# An antibody Fv against a Lactobacillus bacteriocin immunity protein

The surface covered by the starting Fv combined helical faces of the Lactobacillus bacteriocin immunity protein with its C-terminal tail, rich in methionine and aromatic residues. Nothing was measured: all structures and effects on binding were computed predictions.

Target sequence: MFGRKRKIETEKIILTDIDQILQDTTIKAEERDALIRVKNRLEKGQYMQRVLNDFLAQVRSLALKSQLSPSVRKFYLNIINDAYPGTAWSGMMFM

Starting design: VH: QVQLVQSGAEVKKPGSSVKVSCKASGGEEDIGRHSWVRQAPGQGLEYLGYILVYYDDTRYNQKFKGRVTITADKSTSTAYMELSSLRSEDTAVYYCARREYDLEEGKYRTYWGQGTMVTVSS VL: DVVMTQSPLSLPVTLGQPASISCRSSQSLVDSGGNQYLYWFQQRPGQSPRRLIYKDSYRDSGVPDRFSGSGSGTDFTLKISRVEAEDVGVYYCMQSVKDPPTFGQGTKLEIK

Predicted complex (target, then binder):
Amino acid sequence: MFGRKRKIETEKIILTDIDQILQDTTIKAEERDALIRVKNRLEKGQYMQRVLNDFLAQVRSLALKSQLSPSVRKFYLNIINDAYPGTAWSGMMFM
Amino acid sequence: QVQLVQSGAEVKKPGSSVKVSCKASGGEEDIGRHSWVRQAPGQGLEYLGYILVYYDDTRYNQKFKGRVTITADKSTSTAYMELSSLRSEDTAVYYCARREYDLEEGKYRTYWGQGTMVTVSS
Amino acid sequence: DVVMTQSPLSLPVTLGQPASISCRSSQSLVDSGGNQYLYWFQQRPGQSPRRLIYKDSYRDSGVPDRFSGSGSGTDFTLKISRVEAEDVGVYYCMQSVKDPPTFGQGTKLEIK
């Protein structure tokens, strides 16, 4: 019950951020494709942690090479830093 | 590299409130997870809670239910912890800690503030 | 709450000798995915805590390999193969499998 409302609000934050990033015409085609996939899968109600983990994996090579566009890099770091939701609740979330 | 600088020591009366700040500089200033931990004099560490800054989502140790509030201001890269209805047993050093992913190493790192002494005395 | 019990609480060690610190939890620290979210922190005199070991046995960046973590279930150990003067301080274990995360009471390591 409470998790569903928090999930909806979390999803709204992510989708709003993606929509803003997609307005940036300078991001790479690979980044644009990955963000559109996240948006479509979340809007279809797919499990958020799987969708976000797949995004992180899809652009990981760009991340490791320091080649992410600035706005996408910030989104990537927001997702991986907070690893929310679906991260093992305890260990990774605190410290 | 990230540095966390906390606000200065405070002396408070029982029943009052304290708000400790934790400003992040260097690294990825606008993002991450901020946790708060305290240490009473001569004692061990006690967890208070955290904020997920991106989601503006908080979780608190239920021991402090209703007395602790954690917030963040993205524009100043500053996290805050407020503890209300202070008691003598709340006398402690309060630490902020920030977890941040290091892209170069592919690992998480945790950074700690220097601590803020809060003394509650009658 | 999960109770974390450390032993010994005071550990005087001769320079260059090994040290071993025990941490026992009141509940199993294995999560549903098989991970053990057991952490070790070091607090040198007058300093903030520092993470040494995460997920039972993984050393944090910059932590010397003379530090090692091991254990499973409810029994965990931090070992220092050869104690150096800079190792003086208090060591805490922490679990974060159950809400809230909880720390052991600390083990004070001193050079005798």

Numbering is sequential along each chain. Each round edited the incumbent, the best design up to that point.

## The tip of CDR-H3 and the interface rim

Round 1 made heavy-chain E104L/G106M, where neither old residue had a lasting target contact. Predicted binding was improved, and both edits were kept. L104 met target L64 and hydrogen-bonded through its backbone to R60, while M106 lay against target L56, A57 and R60. The pose shifted, and heavy-chain D30 replaced E28 as the partner of target R73. Covering this largely nonpolar patch probably helped, though neither edit was tested alone.

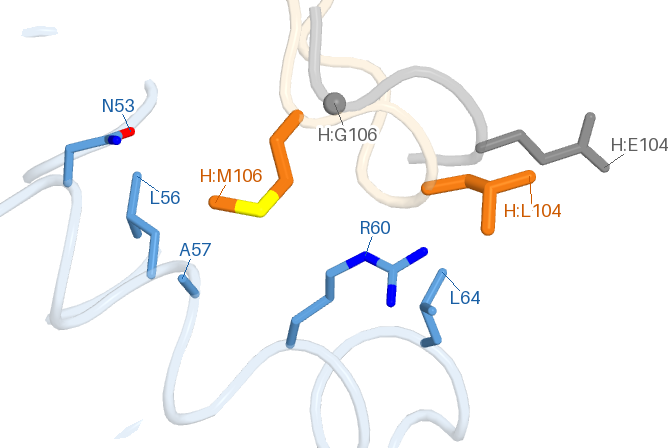
Heavy-chain E104L/G106M near target L56, A57, R60 and L64, with old side chains gray, new ones orange and target residues blue. These views use one predicted model apiece and draw its polar contacts as dashes; some don't hold up in repeat predictions, and the text doesn't count them.

Round 2 combined heavy-chain L104Y with light-chain N35Y/D99Y. The old residues had, respectively, touched target R60 and L64, grazed Y47 and Q49, and rested against W89. The variant ranked far lower. It could not be placed reliably, so crowding by the three rings was only a possible explanation.

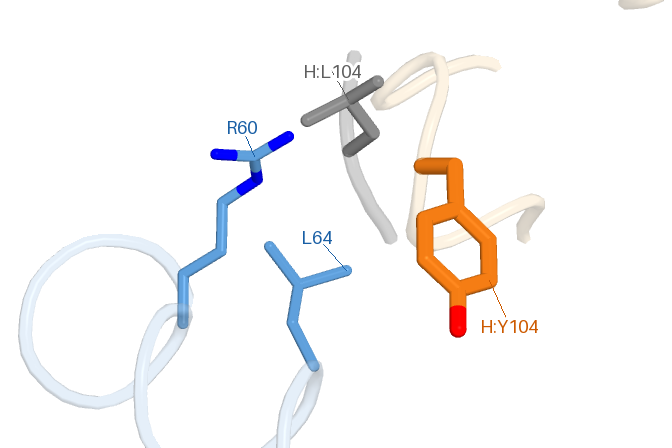
Heavy-chain L104Y beside target R60 and L64.

Round 3 tried heavy-chain D30E/T110N with light-chain D99T. D30 had engaged target R73, L77 and N81, T110 had brushed target M95, and D99 had touched target W89. The result was expected to be a stronger binder and became the incumbent. E30 kept the salt bridge and its other contacts, N110 stayed marginal, and T99 grazed target F94. Light-chain N35 gained a hydrogen bond to target Q49, but no contact clearly explained the gain.

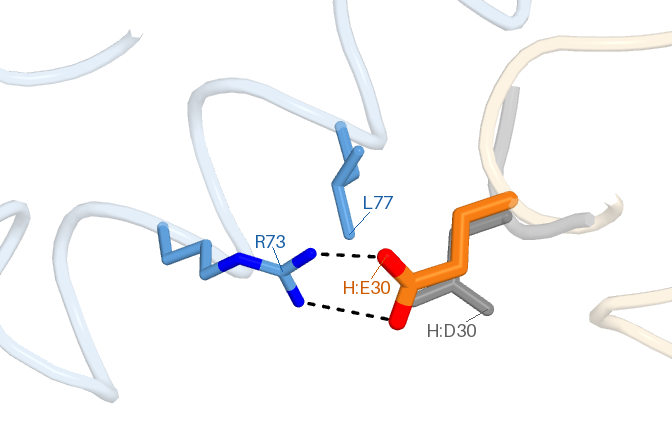
Heavy-chain D30E beside target R73 and L77.

## The light-chain loops and CDR-H2

In round 4, light-chain Y37F/S96G removed two hydroxyls. Y37 had hydrogen-bonded to target Q49 and touched M92, whose backbone bonded with light-chain S96. Predicted binding was essentially unchanged, and the incumbent stayed. Both replacements made only glancing contacts, suggesting that these hydrogen bonds added little.

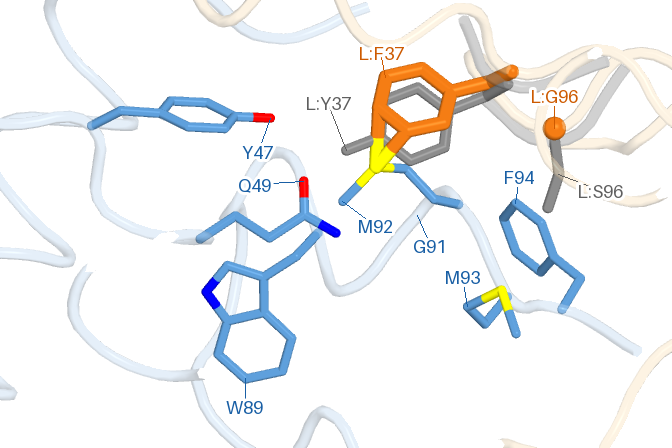
Light-chain Y37F/S96G near target Y47, Q49, M92 and F94.

Round 5 paired heavy-chain V53P, at a position without steady contact, with light-chain G33D, where glycine had skimmed target Y47. Predicted binding was sharply reduced. Neither new residue engaged the target, and light-chain D31 and N35 lost their hydrogen bonds to Y47. Aspartate may have disturbed CDR-L1, or proline may have strained CDR-H2.

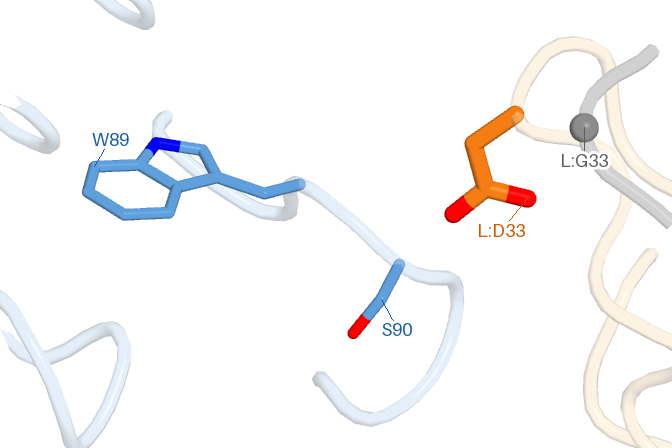
Light-chain G33D with target W89 and S90.

Round 6 joined heavy-chain D57K to light-chain S96G. D57 had no regular partner, while S96 had bonded to the target M92 backbone. This design ranked far lower. K57 formed a salt bridge with target E9, but the pose moved and heavy-chain E30 lost its contacts. Since S96G had been tolerated in round 4, the charge reversal was the likelier cause.

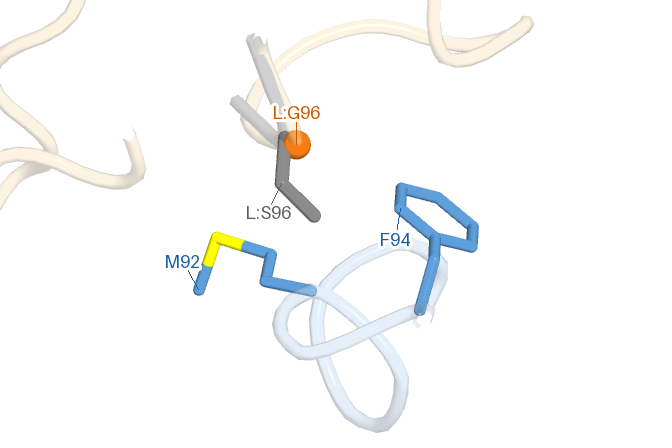
Light-chain S96G near target M92 and F94.

## Around target D82 and the tail

Round 7 made heavy-chain R33K/R99L. Both arginines had formed salt bridges with target D82, hydrogen-bonded to target backbone and touched the tail. A much weaker binder was expected. No dependable pose emerged, but leucine could supply neither the charge nor the side-chain hydrogen bonds of R99, a plausible cost.

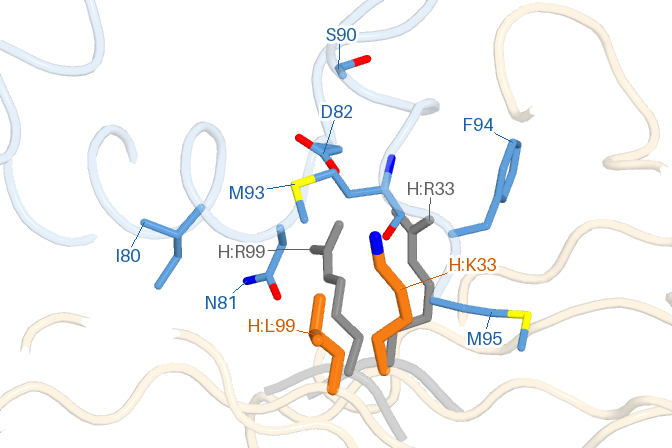
Heavy-chain R33K/R99L among target I80, N81, D82, M93 and F94.

Round 8 tried heavy-chain R33S with light-chain V97I. R33 had contacted target N81, D82 and F94, and V97 had touched target M92. The variant ranked about level and was not adopted. I97 made no steady contact, but S33 hydrogen-bonded to the backbone of target M93, a residue heavy-chain Y50 now touched too. These gains may have offset the lost salt bridge.

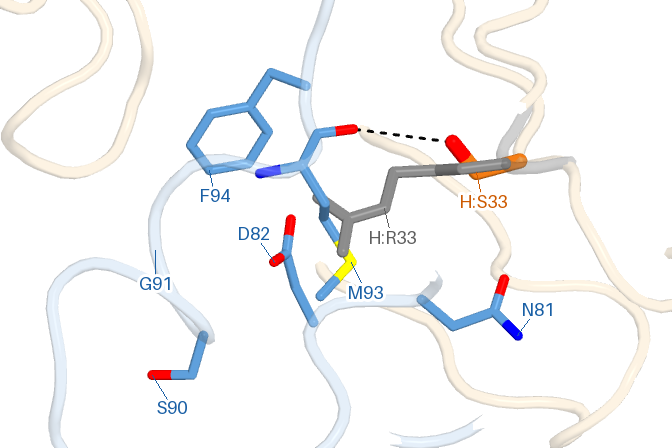
Heavy-chain R33S near target N81, D82, M93 and F94.

Round 9 combined heavy-chain E28D with light-chain S96G/T99F. E28 had no stable partner, S96 had bonded to target M92, and T99 had brushed target F94. Predicted binding stayed about the same. F99 settled against target F94, but with G96 making only faint contact, the aromatic pairing apparently brought no net benefit.

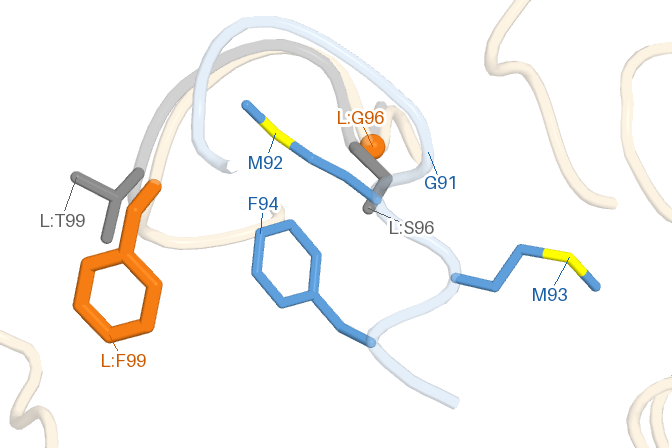
Light-chain S96G/T99F near target M92 and F94.

## The heavy chain along the helices

Round 10 made heavy-chain R33T/M106Y, replacing a partner of target N81, D82 and F94 and the methionine covering target L56, A57 and R60. Predicted binding fell steeply. The pose was uncertain; a rigid ring may have fitted the patch less well than flexible methionine, though threonine could also have been responsible.

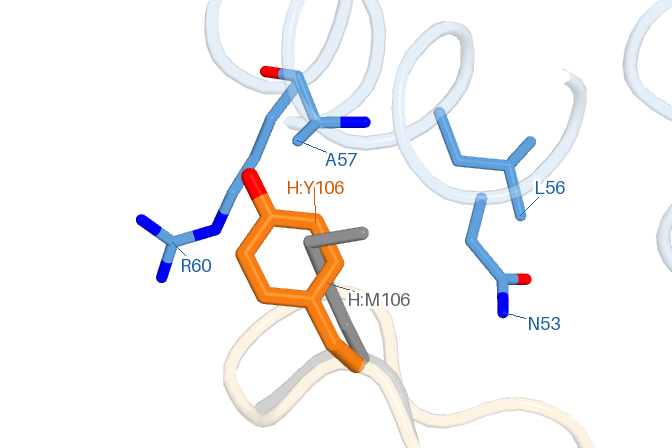
Heavy-chain M106Y beside target N53, L56, A57 and R60.

Round 11 introduced heavy-chain Y54W/Y55T. Y54 had touched target L77, while Y55 had hydrogen-bonded to target L77 and N78 and lain against N81 and A83. The design ranked alongside the incumbent. W54 spread over target K74, L77 and N81 and bonded to N78, whereas T55 only just reached target A83. One position seemed to gain what the other lost.

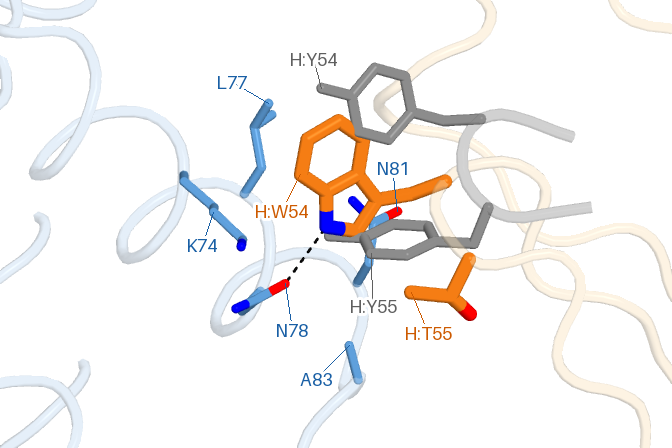
Heavy-chain Y54W/Y55T with target K74, L77, N78, N81 and A83.

Round 12 tested heavy-chain R33Y/Y108I. R33 had held target N81, D82 and F94; Y108 had touched target I80 and M93 and hydrogen-bonded to the I80 backbone. The variant was expected to be a far weaker binder. Without a trustworthy pose, added bulk at position 33 and loss of the tyrosine at 108 both remained possible causes.

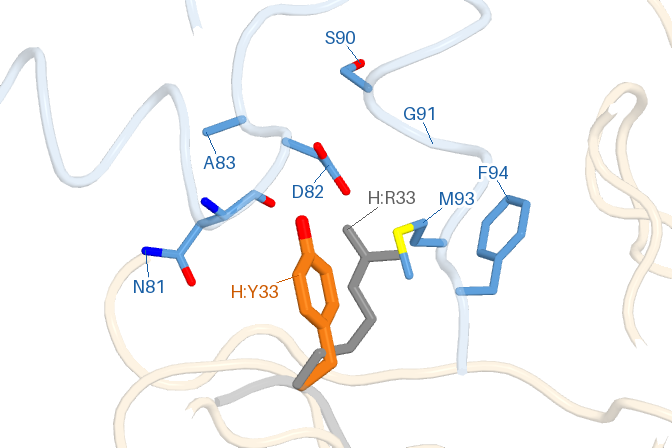
Heavy-chain R33Y near target N81, D82 and F94.

## Where both chains meet the tail

Round 13 paired heavy-chain Y108P with light-chain S96R, replacing residues bonded to the target backbone at I80 and M92, respectively. It ranked far lower. No reliable complex was found. Proline may have distorted CDR-H3 as well as removing the phenol, and arginine may have crowded the tail.

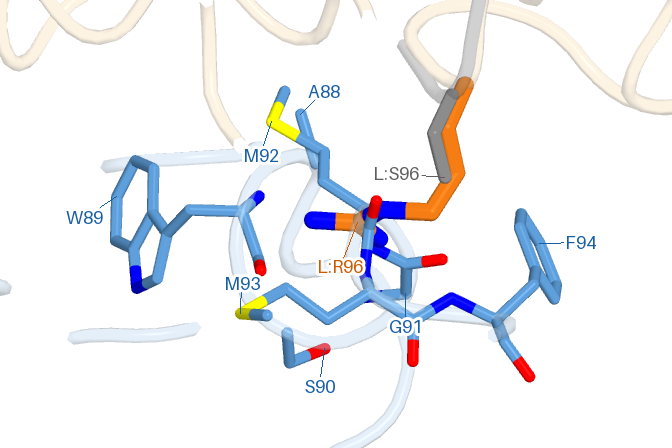
Light-chain S96R beside target residues A88 through F94.

Round 14 made light-chain N35D/Y39F. N35 had hydrogen-bonded to target Y47 and Q49, and Y39 had skimmed target M92, M93 and M95. There was no real change in predicted binding. D35 lost those bonds, while light-chain F39, Y37 and K55 gained contact with target M93, perhaps in compensation.

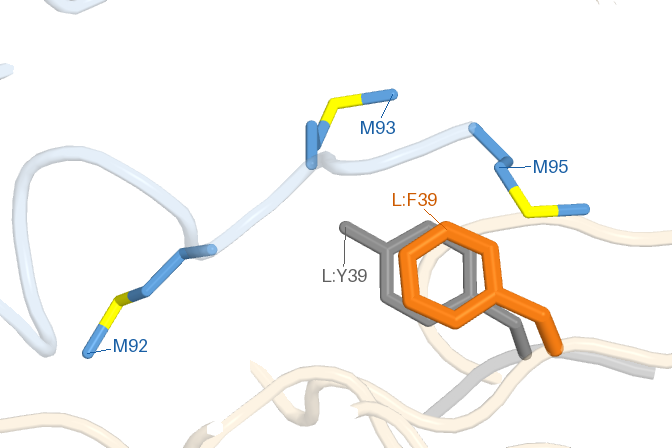
Light-chain Y39F near target M92, M93 and M95.

## CDR-H3 and the light-chain loops

Round 15 combined the heavy-chain reversion M106G with light-chain S96G. M106 had covered target L56, A57 and R60, and S96 had bonded to target M92. Predicted binding was greatly reduced. G106 no longer held the patch, and the pose shifted. Because S96G had appeared in two neutral variants, losing methionine was the more probable cause.

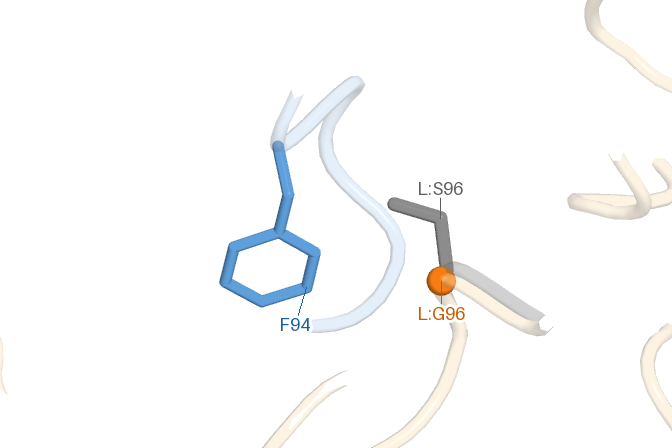
Light-chain S96G beside target F94.

Round 16 tried heavy-chain G32L/L104E with light-chain V97I. The old residues had, respectively, grazed target N81, engaged R60 and L64, and touched M92. A much weaker binder was predicted. In the shifted pose, none of the new residues made firm contact, and heavy-chain E30 lost its partners. Glutamate probably suited target L64 poorly, although replacing the glycine could also have reshaped CDR-H1.

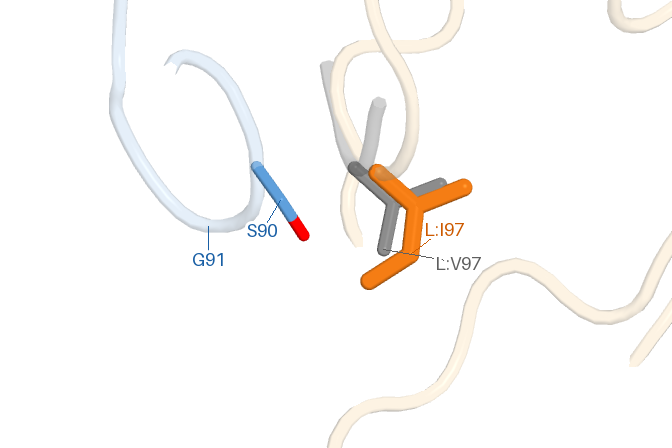
Light-chain V97I near target S90 and G91.

Round 17 joined heavy-chain Y108P to light-chain Y37L. Y108 had contacted target I80 and M93, and Y37 had contacted target Q49 and M92. The design ranked far below the incumbent. Its placement was unresolved, but it shared the loss of Y108 with rounds 12 and 13, implicating that tyrosine without isolating it.

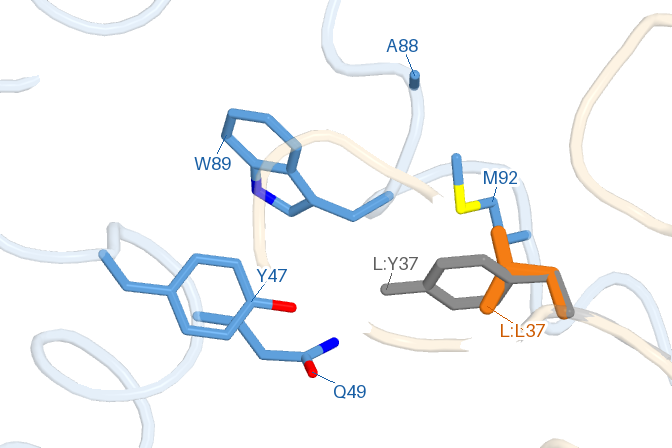
Light-chain Y37L near target Y47, Q49 and M92.

## The whole interface

The best design came from round 3 and carried heavy-chain D30E/E104L/G106M/T110N and light-chain D99T. It ranked far higher than the start, with a confidently predicted interface.

Final design: VH: QVQLVQSGAEVKKPGSSVKVSCKASGGEEEIGRHSWVRQAPGQGLEYLGYILVYYDDTRYNQKFKGRVTITADKSTSTAYMELSSLRSEDTAVYYCARREYDLLEMKYRNYWGQGTMVTVSS VL: DVVMTQSPLSLPVTLGQPASISCRSSQSLVDSGGNQYLYWFQQRPGQSPRRLIYKDSYRDSGVPDRFSGSGSGTDFTLKISRVEAEDVGVYYCMQSVKTPPTFGQGTKLEIK

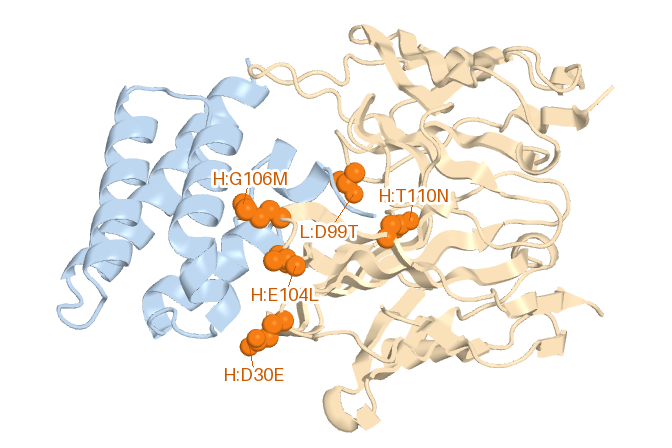
The final complex, with the target pale blue, the binder pale orange and side chains that differ from the start as orange spheres.

The predictions favored flexible, nonpolar side chains at the tip of CDR-H3: heavy-chain L104 against target L64, and M106 over target L56, A57 and R60. They also favored keeping heavy-chain R99 to pair with target D82, and heavy-chain Y108 to offer a ring and a hydrogen bond at target I80. An acidic residue at heavy-chain 30 paired with target R73. Target F94 and M95 sat among hydrophobic residues that were never edited, including heavy-chain V37, Y47 and W112 and light-chain F41, M94 and P101.

Serine was tolerated at heavy-chain 33, as was losing hydrogen bonds at light-chain 35, 37 or 96. The predictions disfavored variants with tyrosine at heavy-chain 104 or 106, either position reverted, proline at heavy-chain 53 or 108, or new charges at heavy-chain 57 or light-chain 33 or 96. Every round combined edits, so each of these preferences remained an inference.